# Mutating a minibinder against alkaline shock protein 23

A methionine near the end of a helix marks this site on alkaline shock protein 23 from Bacillales. Valine, isoleucine and leucine side chains from another helix extend the nonpolar surface, with loops on either side.

Target sequence (possibly a single domain): MAEETNQGSIRIADDVVAVIAGLAAGKTHGIASMSGGMAEGFAKRVSGKNITKGVQVEVGNLEAAIDLRVIVDYGQPIHKVCRELQQNVKEAVETMTGLHVVEVNVKVDGVHIKETAVQAGNGELR

Starting binder, 66 residues: SELVREFKELLRRFKEKVRREGRDDEDMIEIMRAAESLLRFIEAGGPVPEKLIRFFKKLMREFLNN

Predicted starting complex, target first:
Amino acid sequence: MAEETNQGSIRIADDVVAVIAGLAAGKTHGIASMSGGMAEGFAKRVSGKNITKGVQVEVGNLEAAIDLRVIVDYGQPIHKVCRELQQNVKEAVETMTGLHVVEVNVKVDGVHIKETAVQAGNGELR
Amino acid sequence: SELVREFKELLRRFKEKVRREGRDDEDMIEIMRAAESLLRFIEAGGPVPEKLIRFFKKLMREFLNN
Repeated sequence: MAEETNQGSIRIADDVVAVIAGLAAGKTHGIASMSGGMAEGFAKRVSGKNITKGVQVEVGNLEAAIDLRVIVDYGQPIHKVCRELQQNVKEAVETMTGLHVVEVNVKVDGVHIKETAVQAGNGELR
Repeated sequence: SELVREFKELLRRFKEKVRREGRDDEDMIEIMRAAESLLRFIEAGGPVPEKLIRFFKKLMREFLNN
């Protein structure tokens, strides 16, 4: 049951939090890019970077829950990268907004292989 | 406050740039919509940290100075 003040319910919008989260995620070591899923992945090839790609947020009065979908750099320790990602995003959102981030969920949609090394040696490798 | 007044003016200029030049730039559209949402929160009396307003001003300014 929600309790409201005389001025009604006031809360920060999801898209504000999503921009903060997306920028923090994109700066995390070991993150190659953000992933929007199958359909959004195709559309993304024609646009530049996309700040809130792969970010979904639910904001309550005092709390936020964040879902991230990411592509990790090949060869990176995925568990460490994801832990740092969770920490960076939680810290950024809490610091900027004052909300309590109750969870940051991470889905690794894939890995990115550096083309300069792979393409030079094994361009047709399956 | 002066910070909010500056934010509103910067947002106005940013929205104009998006309409003329950035309709295909998803980052600009997302920043614009988030900044509009932040302004609505401020105008509704929501307590907003100054650093959040400065954060969005910096983002918009980066695209405007391009």

All structures and binding effects were computed, and none was tested experimentally.

At the start, the binder's third helix laid Lys51, Leu52, Phe55, Phe56 and Leu59 across target Val16, Val19, Ile20, Leu23, Thr95 and Met96. From its second helix, Asp27, Glu30 and Ile31 met the target's Lys49–Thr52 loop, Ala34 and Ser37 met Asp15, and Phe41 covered Ile10–Ile12. Mutations always refer to the binder. Each variant was built on, and compared with, the best design so far, called the reference.

## Glu30Asp + Gly46Val

When Glu30Asp + Gly46Val was applied, predicted binding weakened sharply. Glu30 had hydrogen-bonded to the backbone of target Ile51 and Thr52 and to the Thr52 side chain; the shorter aspartate lost the backbone bonds. Val46, in a binder loop, gave up glycine's marginal contact with target Ile10. Binder Ser37 also lost its bond to Asp15, and Phe41 left Ile10 and Arg11, so the damage spread beyond either mutation. The starting design remained the reference.

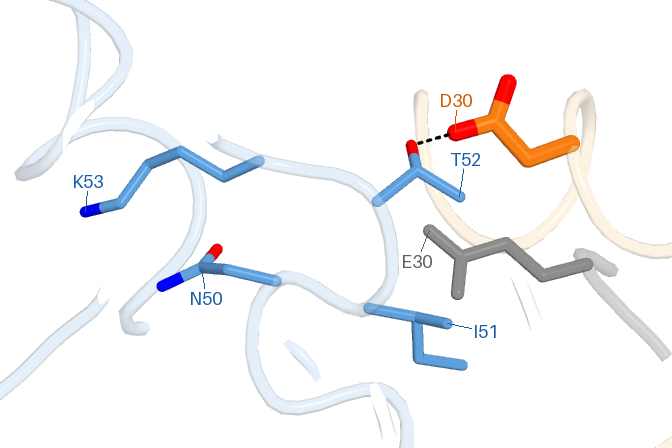
Glu30Asp beside target Ile51 and Thr52, with the old side chain gray, the new one orange and target residues blue. Throughout, dashed lines are the polar contacts of just the one model drawn; the text counts only contacts that most of the models share.

## Glu30Ser + Leu59Thr

Glu30Ser + Leu59Thr left predicted binding about unchanged and was not kept. Serine retained a hydrogen bond to target Thr52 without the backbone bonds, suggesting those were dispensable. Thr59 only grazed target Leu23, against which leucine had packed. New contacts, binder Glu26 with target Val46 and binder Ala34 with target Val19, may have compensated.

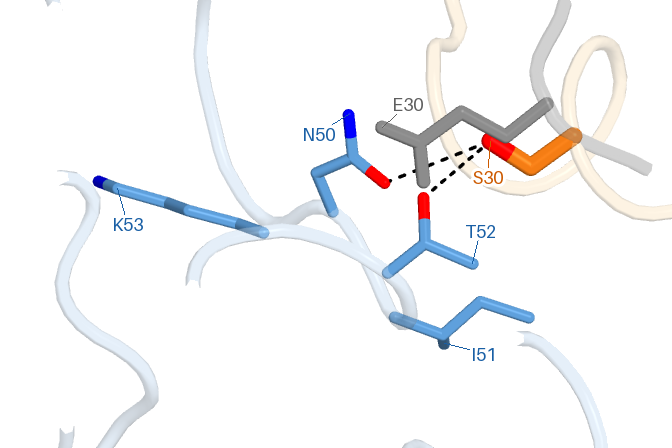
Glu30Ser near target Asn50, Ile51 and Thr52.

## Asp24Thr + Phe55Ala

Asp24Thr + Phe55Ala yielded a looser binder in the prediction and was dropped. The Phe55 ring had spanned target Ile20, Leu23 and Met96, whereas alanine scarcely reached Met96. Loop residue 24 lost only a faint contact with target Ser47, although binder Asp27 also left Ile51. Uncovering the hydrophobic patch seemed the likelier cost.

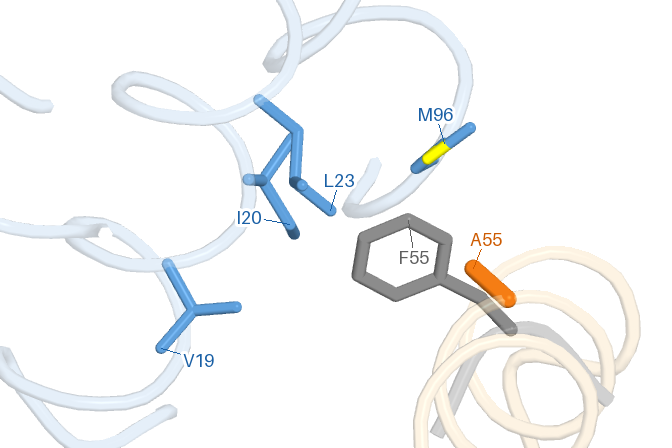
Phe55Ala facing target Ile20, Leu23 and Met96.

## Glu30Tyr + Leu52Ile

The Glu30Tyr + Leu52Ile form was predicted to perform worse than the reference and was set aside. Tyrosine rested on target Thr52 without hydrogen bonds. Ile52, branched closer to the backbone than leucine, kept Met96 but traded Val16 and Ile20 for Thr97. The binder shifted: its Lys51 gained a bond to the Thr95 backbone and Phe55 reached Val19, while Asp27 loosened from the target loop and Leu59 left Leu23.

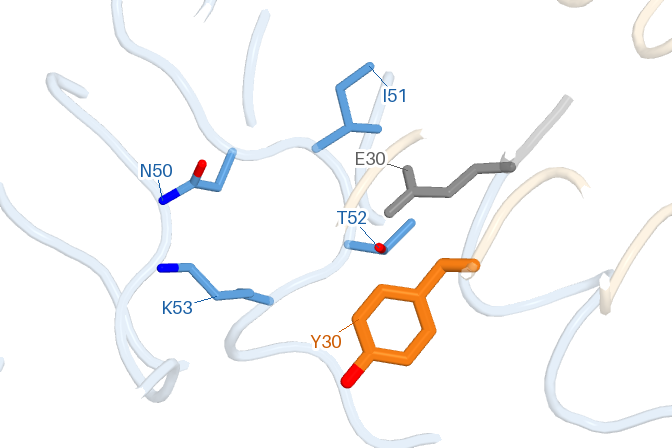
Glu30Tyr alongside target Ile51, Thr52 and Lys53.

## Asp27Tyr + Gly46Phe

With Asp27Tyr + Gly46Phe, modeled binding fell steeply, and the pair was discarded. No reliable binding arrangement emerged, so new contacts could not be read. Asp27 had hydrogen-bonded to the backbone of target Asn50 and Ile51, a job suited to a compact carboxylate and hard for tyrosine to copy. Replacing the flexible Gly46 might also have strained the binder's loop.

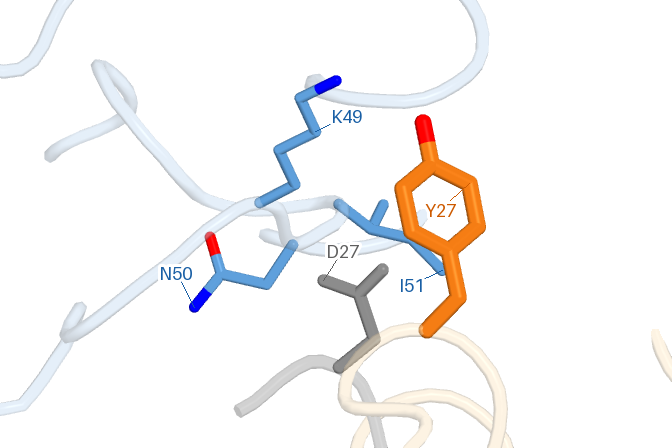
Asp27Tyr at target Lys49, Asn50 and Ile51.

## Glu30Pro + Phe56Met

Glu30Pro + Phe56Met weakened predicted binding and was not retained. Proline touched target Thr52 but offered no side-chain hydrogen bond, and it tends to disturb helices. Phe56 had covered target Val16 and Val19; the slimmer methionine just brushed Val19. Binder Asp27 also lost its packing on Ile51, and Leu59 on Leu23. Either mutation could have been responsible.

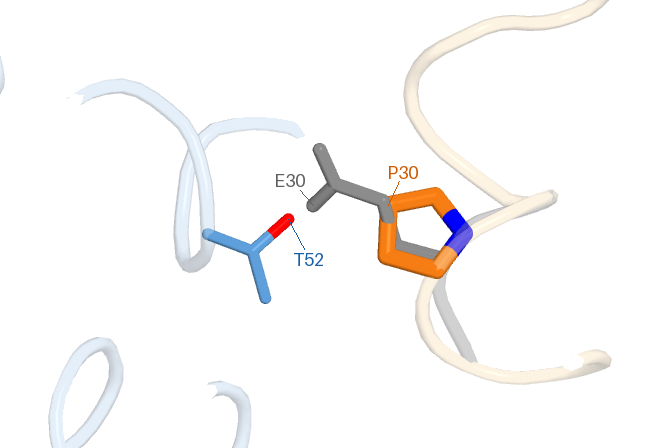
Glu30Pro next to target Thr52, with the old binder laid onto the new pose.

## Glu30Asp + Leu52Phe

Glu30Asp + Leu52Phe gave a far looser predicted binder and was abandoned. The model could not place it with confidence. Leu52 had fitted among target Val16, Ile20 and Met96, where a rigid ring may have been too large. However, Glu30Asp at the Thr52 loop had already appeared in another poor variant, so the cause stayed ambiguous.

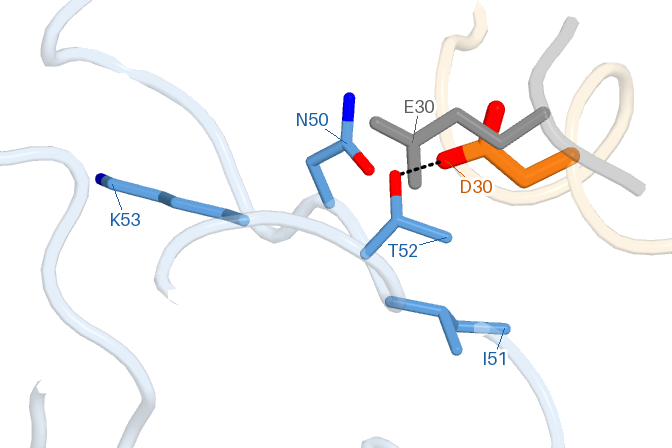
Glu30Asp near target Asn50, Ile51 and Thr52.

## Glu30Thr + Phe63Leu

The Glu30Thr + Phe63Leu form outperformed the reference in the prediction and replaced it. Threonine exchanged glutamate's hydrogen bonds for packing against target Ile51 and Thr52, plausibly helped by its methyl group. Position 63, on the third helix, had no persistent target contact before or after, though an indirect contribution could not be excluded.

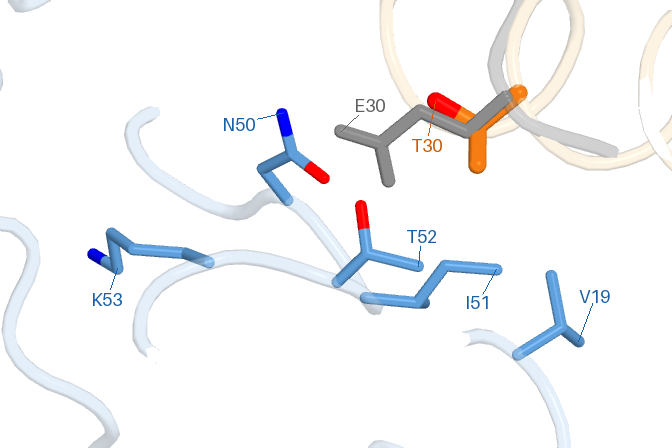
Glu30Thr with target Val19, Ile51 and Thr52.

## Ala34Arg + Pro49Phe

When Ala34Arg + Pro49Phe was introduced, predicted binding dropped greatly, and the reference stood. No dependable pose was found. Ala34 had sat against target Asp15, and binder loop residue Pro49 against Thr97. Arginine could in principle pair with the aspartate, but a gap filled by a methyl group probably had no room for it. The new ring at 49 may have added crowding.

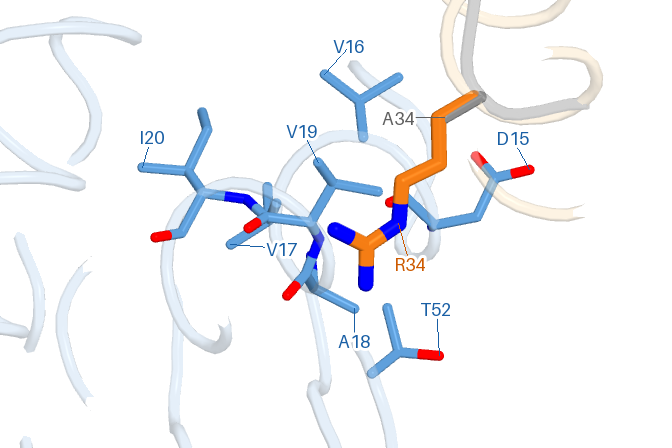
Ala34Arg near target Asp15, Val16 and Val19, with the variant laid onto the earlier design's pose.

## Glu26Phe + Phe56Ala

Glu26Phe + Phe56Ala severely weakened predicted binding and was rejected. The binder's placement was again uncertain. Glu26 had only skimmed target Lys49 and Asn50, polar neighbors with little to offer a ring. Alanine at 56 removed the side chain covering Val16 and Val19, a plausible but unisolated cause.

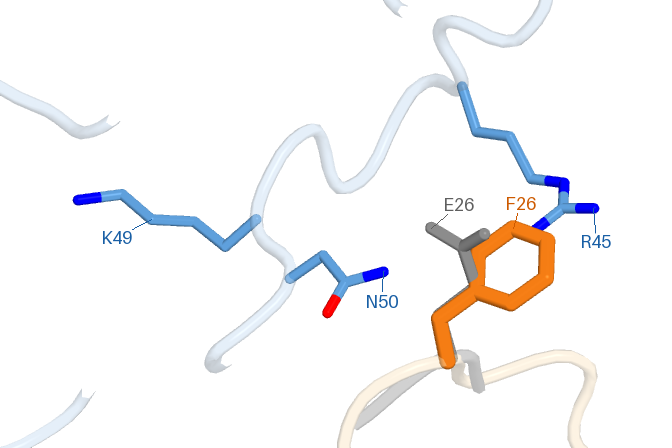
Glu26Phe near target Arg45, Lys49 and Asn50, with the variant superposed on the earlier design's pose.

## Pro47Met + Leu52Met

Pro47Met + Leu52Met produced a much looser binder in the model and went no further. Met52 kept target Val16 and Met96, lost Ile20 and added Ile12 and Thr97. Loop position 47 lost a glancing contact with target Met1. Elsewhere, binder Glu26 reached target Val46 and Pro49 reached Met96. These contacts did not explain the large decline; losing proline's rigidity was one possibility.

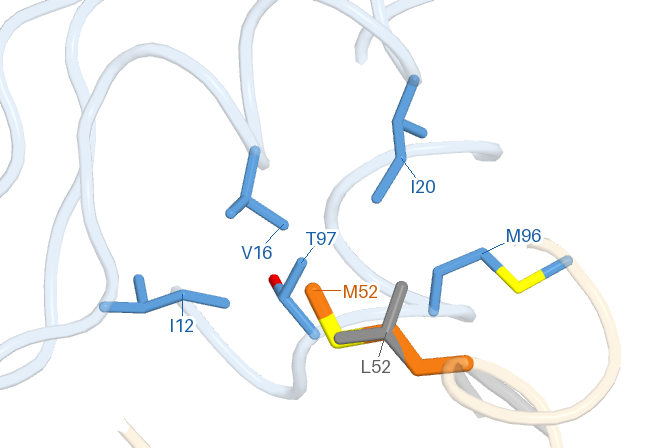
Leu52Met among target Ile12, Val16, Ile20, Met96 and Thr97.

## Ile31Val + Phe41Tyr

The Ile31Val + Phe41Tyr form was computed to bind better and became the reference, with Thr30 and Leu63 carried along. Tyr41 covered target Ile10, Arg11 and Ile12 just as phenylalanine had; its hydroxyl may suit this partly polar edge. The smaller Val31 nearly lost target Ile51, and binder Thr30 stopped packing on Thr52. The contacts therefore did not account for the gain.

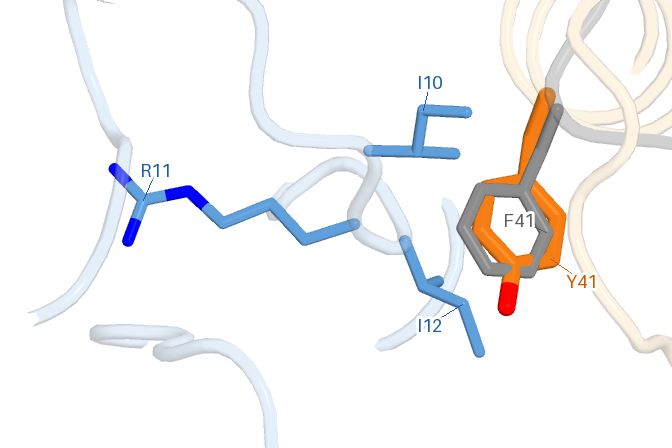
Phe41Tyr against target Ile10, Arg11 and Ile12.

## Asp27Glu + Pro49Asp

With Asp27Glu + Pro49Asp, predicted binding held roughly steady, and the reference stayed. In a shifted pose, the longer Glu27 lost the bond to the target Ile51 backbone but packed on target Lys49 and Ile51, bonding to the former backbone to backbone. Binder Asp24 gained hydrogen bonds to target Ser47, and Thr30 packed on Ile51. Meanwhile, Asp49 gave up Thr97 for faint contacts with Thr95 and Met96, and binder Lys51 left Thr95. Gains and losses apparently balanced.

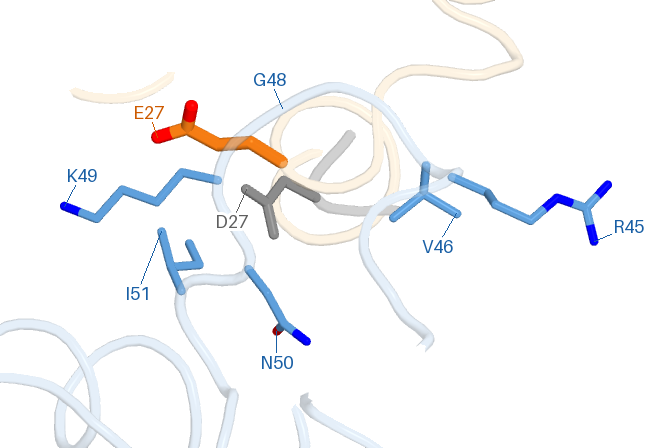
Asp27Glu along target Lys49, Asn50 and Ile51.

## Ala34Asp + Leu52Phe

Ala34Asp + Leu52Phe heavily weakened predicted binding and was not adopted. The complex had no trustworthy pose. Aspartate at 34 would have brought a negative charge up against target Asp15, and phenylalanine at 52 again risked crowding the space between Val16, Ile20 and Met96. Both were plausible liabilities.

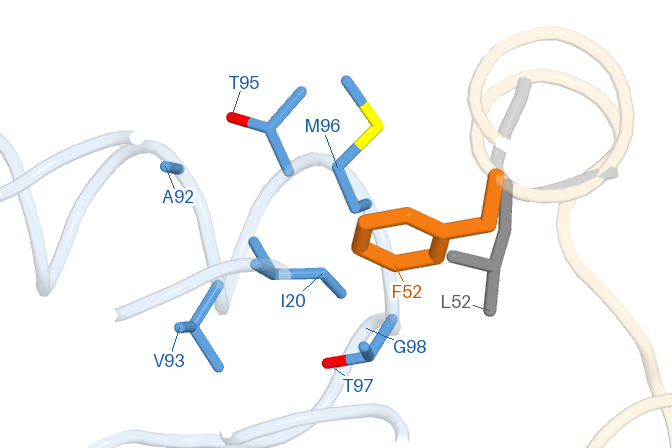
Leu52Phe near target Ile20, Met96 and Thr97, with the variant placed on the earlier design's pose.

## Pro49Lys + Asn66Gln

Pro49Lys + Asn66Gln yielded a tighter predicted binder and became the reference. Binder Lys49 packed on target Thr95, whereas proline had touched Thr97. Its flexible, positive side chain may suit this helix end near target Glu94, although no salt bridge was seen. Binder Asp27 regained its bond to the Asn50 backbone. Terminal position 66 stayed clear of the target, making Lys49 the likelier contributor.

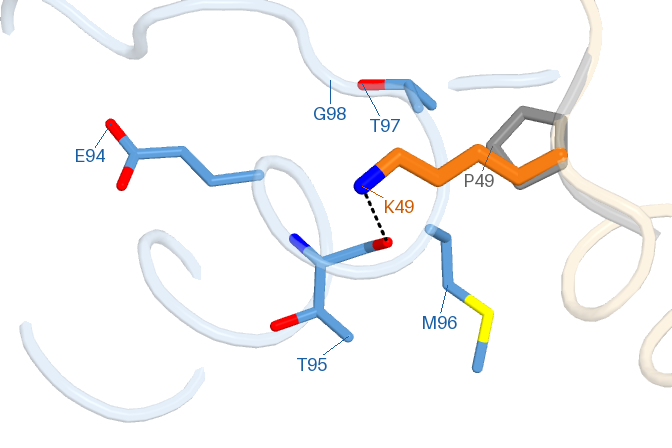
Pro49Lys beside target Glu94, Thr95 and Thr97.

## Asp24Pro + Leu52Ala

The Asp24Pro + Leu52Ala form was predicted to be on a par with the reference and was not kept. Pro24 lost a slight contact with target Val46. Ala52 retained Met96 but released Val16 and Ile20, which binder Leu38 and Phe56 respectively picked up. Neighbors thus seemed able to cover for a smaller residue here.

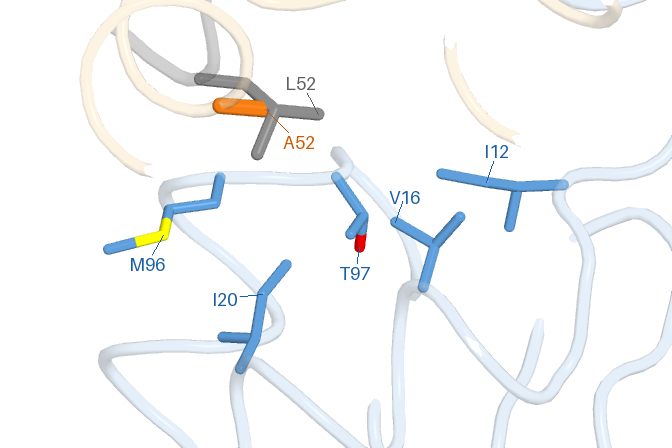
Asp24Pro's partner mutation, Leu52Ala, facing target Val16, Ile20 and Met96.

## The resulting design

The best design carried Glu30Thr + Ile31Val + Phe41Tyr + Pro49Lys + Phe63Leu + Asn66Gln. It was predicted to bind far better than the start, with a confidently modeled interface.

Final sequence: SELVREFKELLRRFKEKVRREGRDDEDMITVMRAAESLLRYIEAGGPVKEKLIRFFKKLMRELLNQ

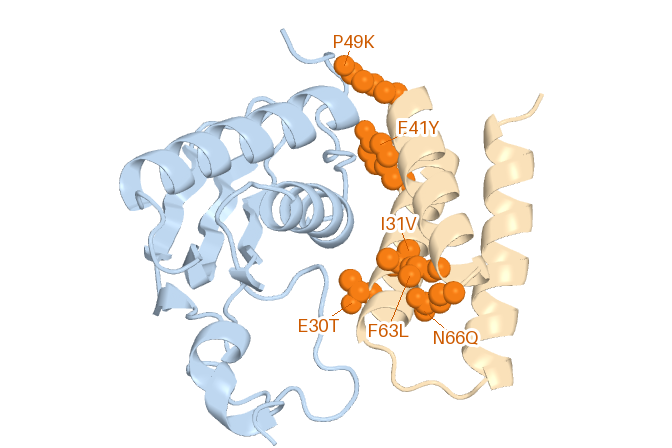
The final complex, with the target pale blue, the binder pale orange and side chains that differ from the start as orange spheres.

## What this target wants

Because mutations came in pairs, preferences at single positions remained inferences. Over target Val16, Val19, Ile20, Leu23 and Met96, the predictions favored large hydrophobic side chains at binder positions 55 and 56, supported by Leu59. Leucine suited position 52 and alanine was tolerated, while variants with isoleucine, methionine or phenylalanine there declined.

At the target's Lys49–Thr52 loop, they favored a carboxylate at binder position 27, preferably the backbone-bonding aspartate, and a small hydroxyl-bearing residue at 30, especially threonine. Binder Glu26 added a hydrogen bond to Asn50. Target Asp15 was best met by a small Ala34 and a hydrogen-bonding Ser37, Ile10–Ile12 by an aromatic Tyr41, and Thr95 by binder Lys49 and Lys51.

The predictions argued against shrinking the rings at 55 and 56, placing larger charged residues at 34, adding rings at 26, 27, 30 or 49, and replacing the loop residues Gly46 or Pro47 with larger hydrophobic ones.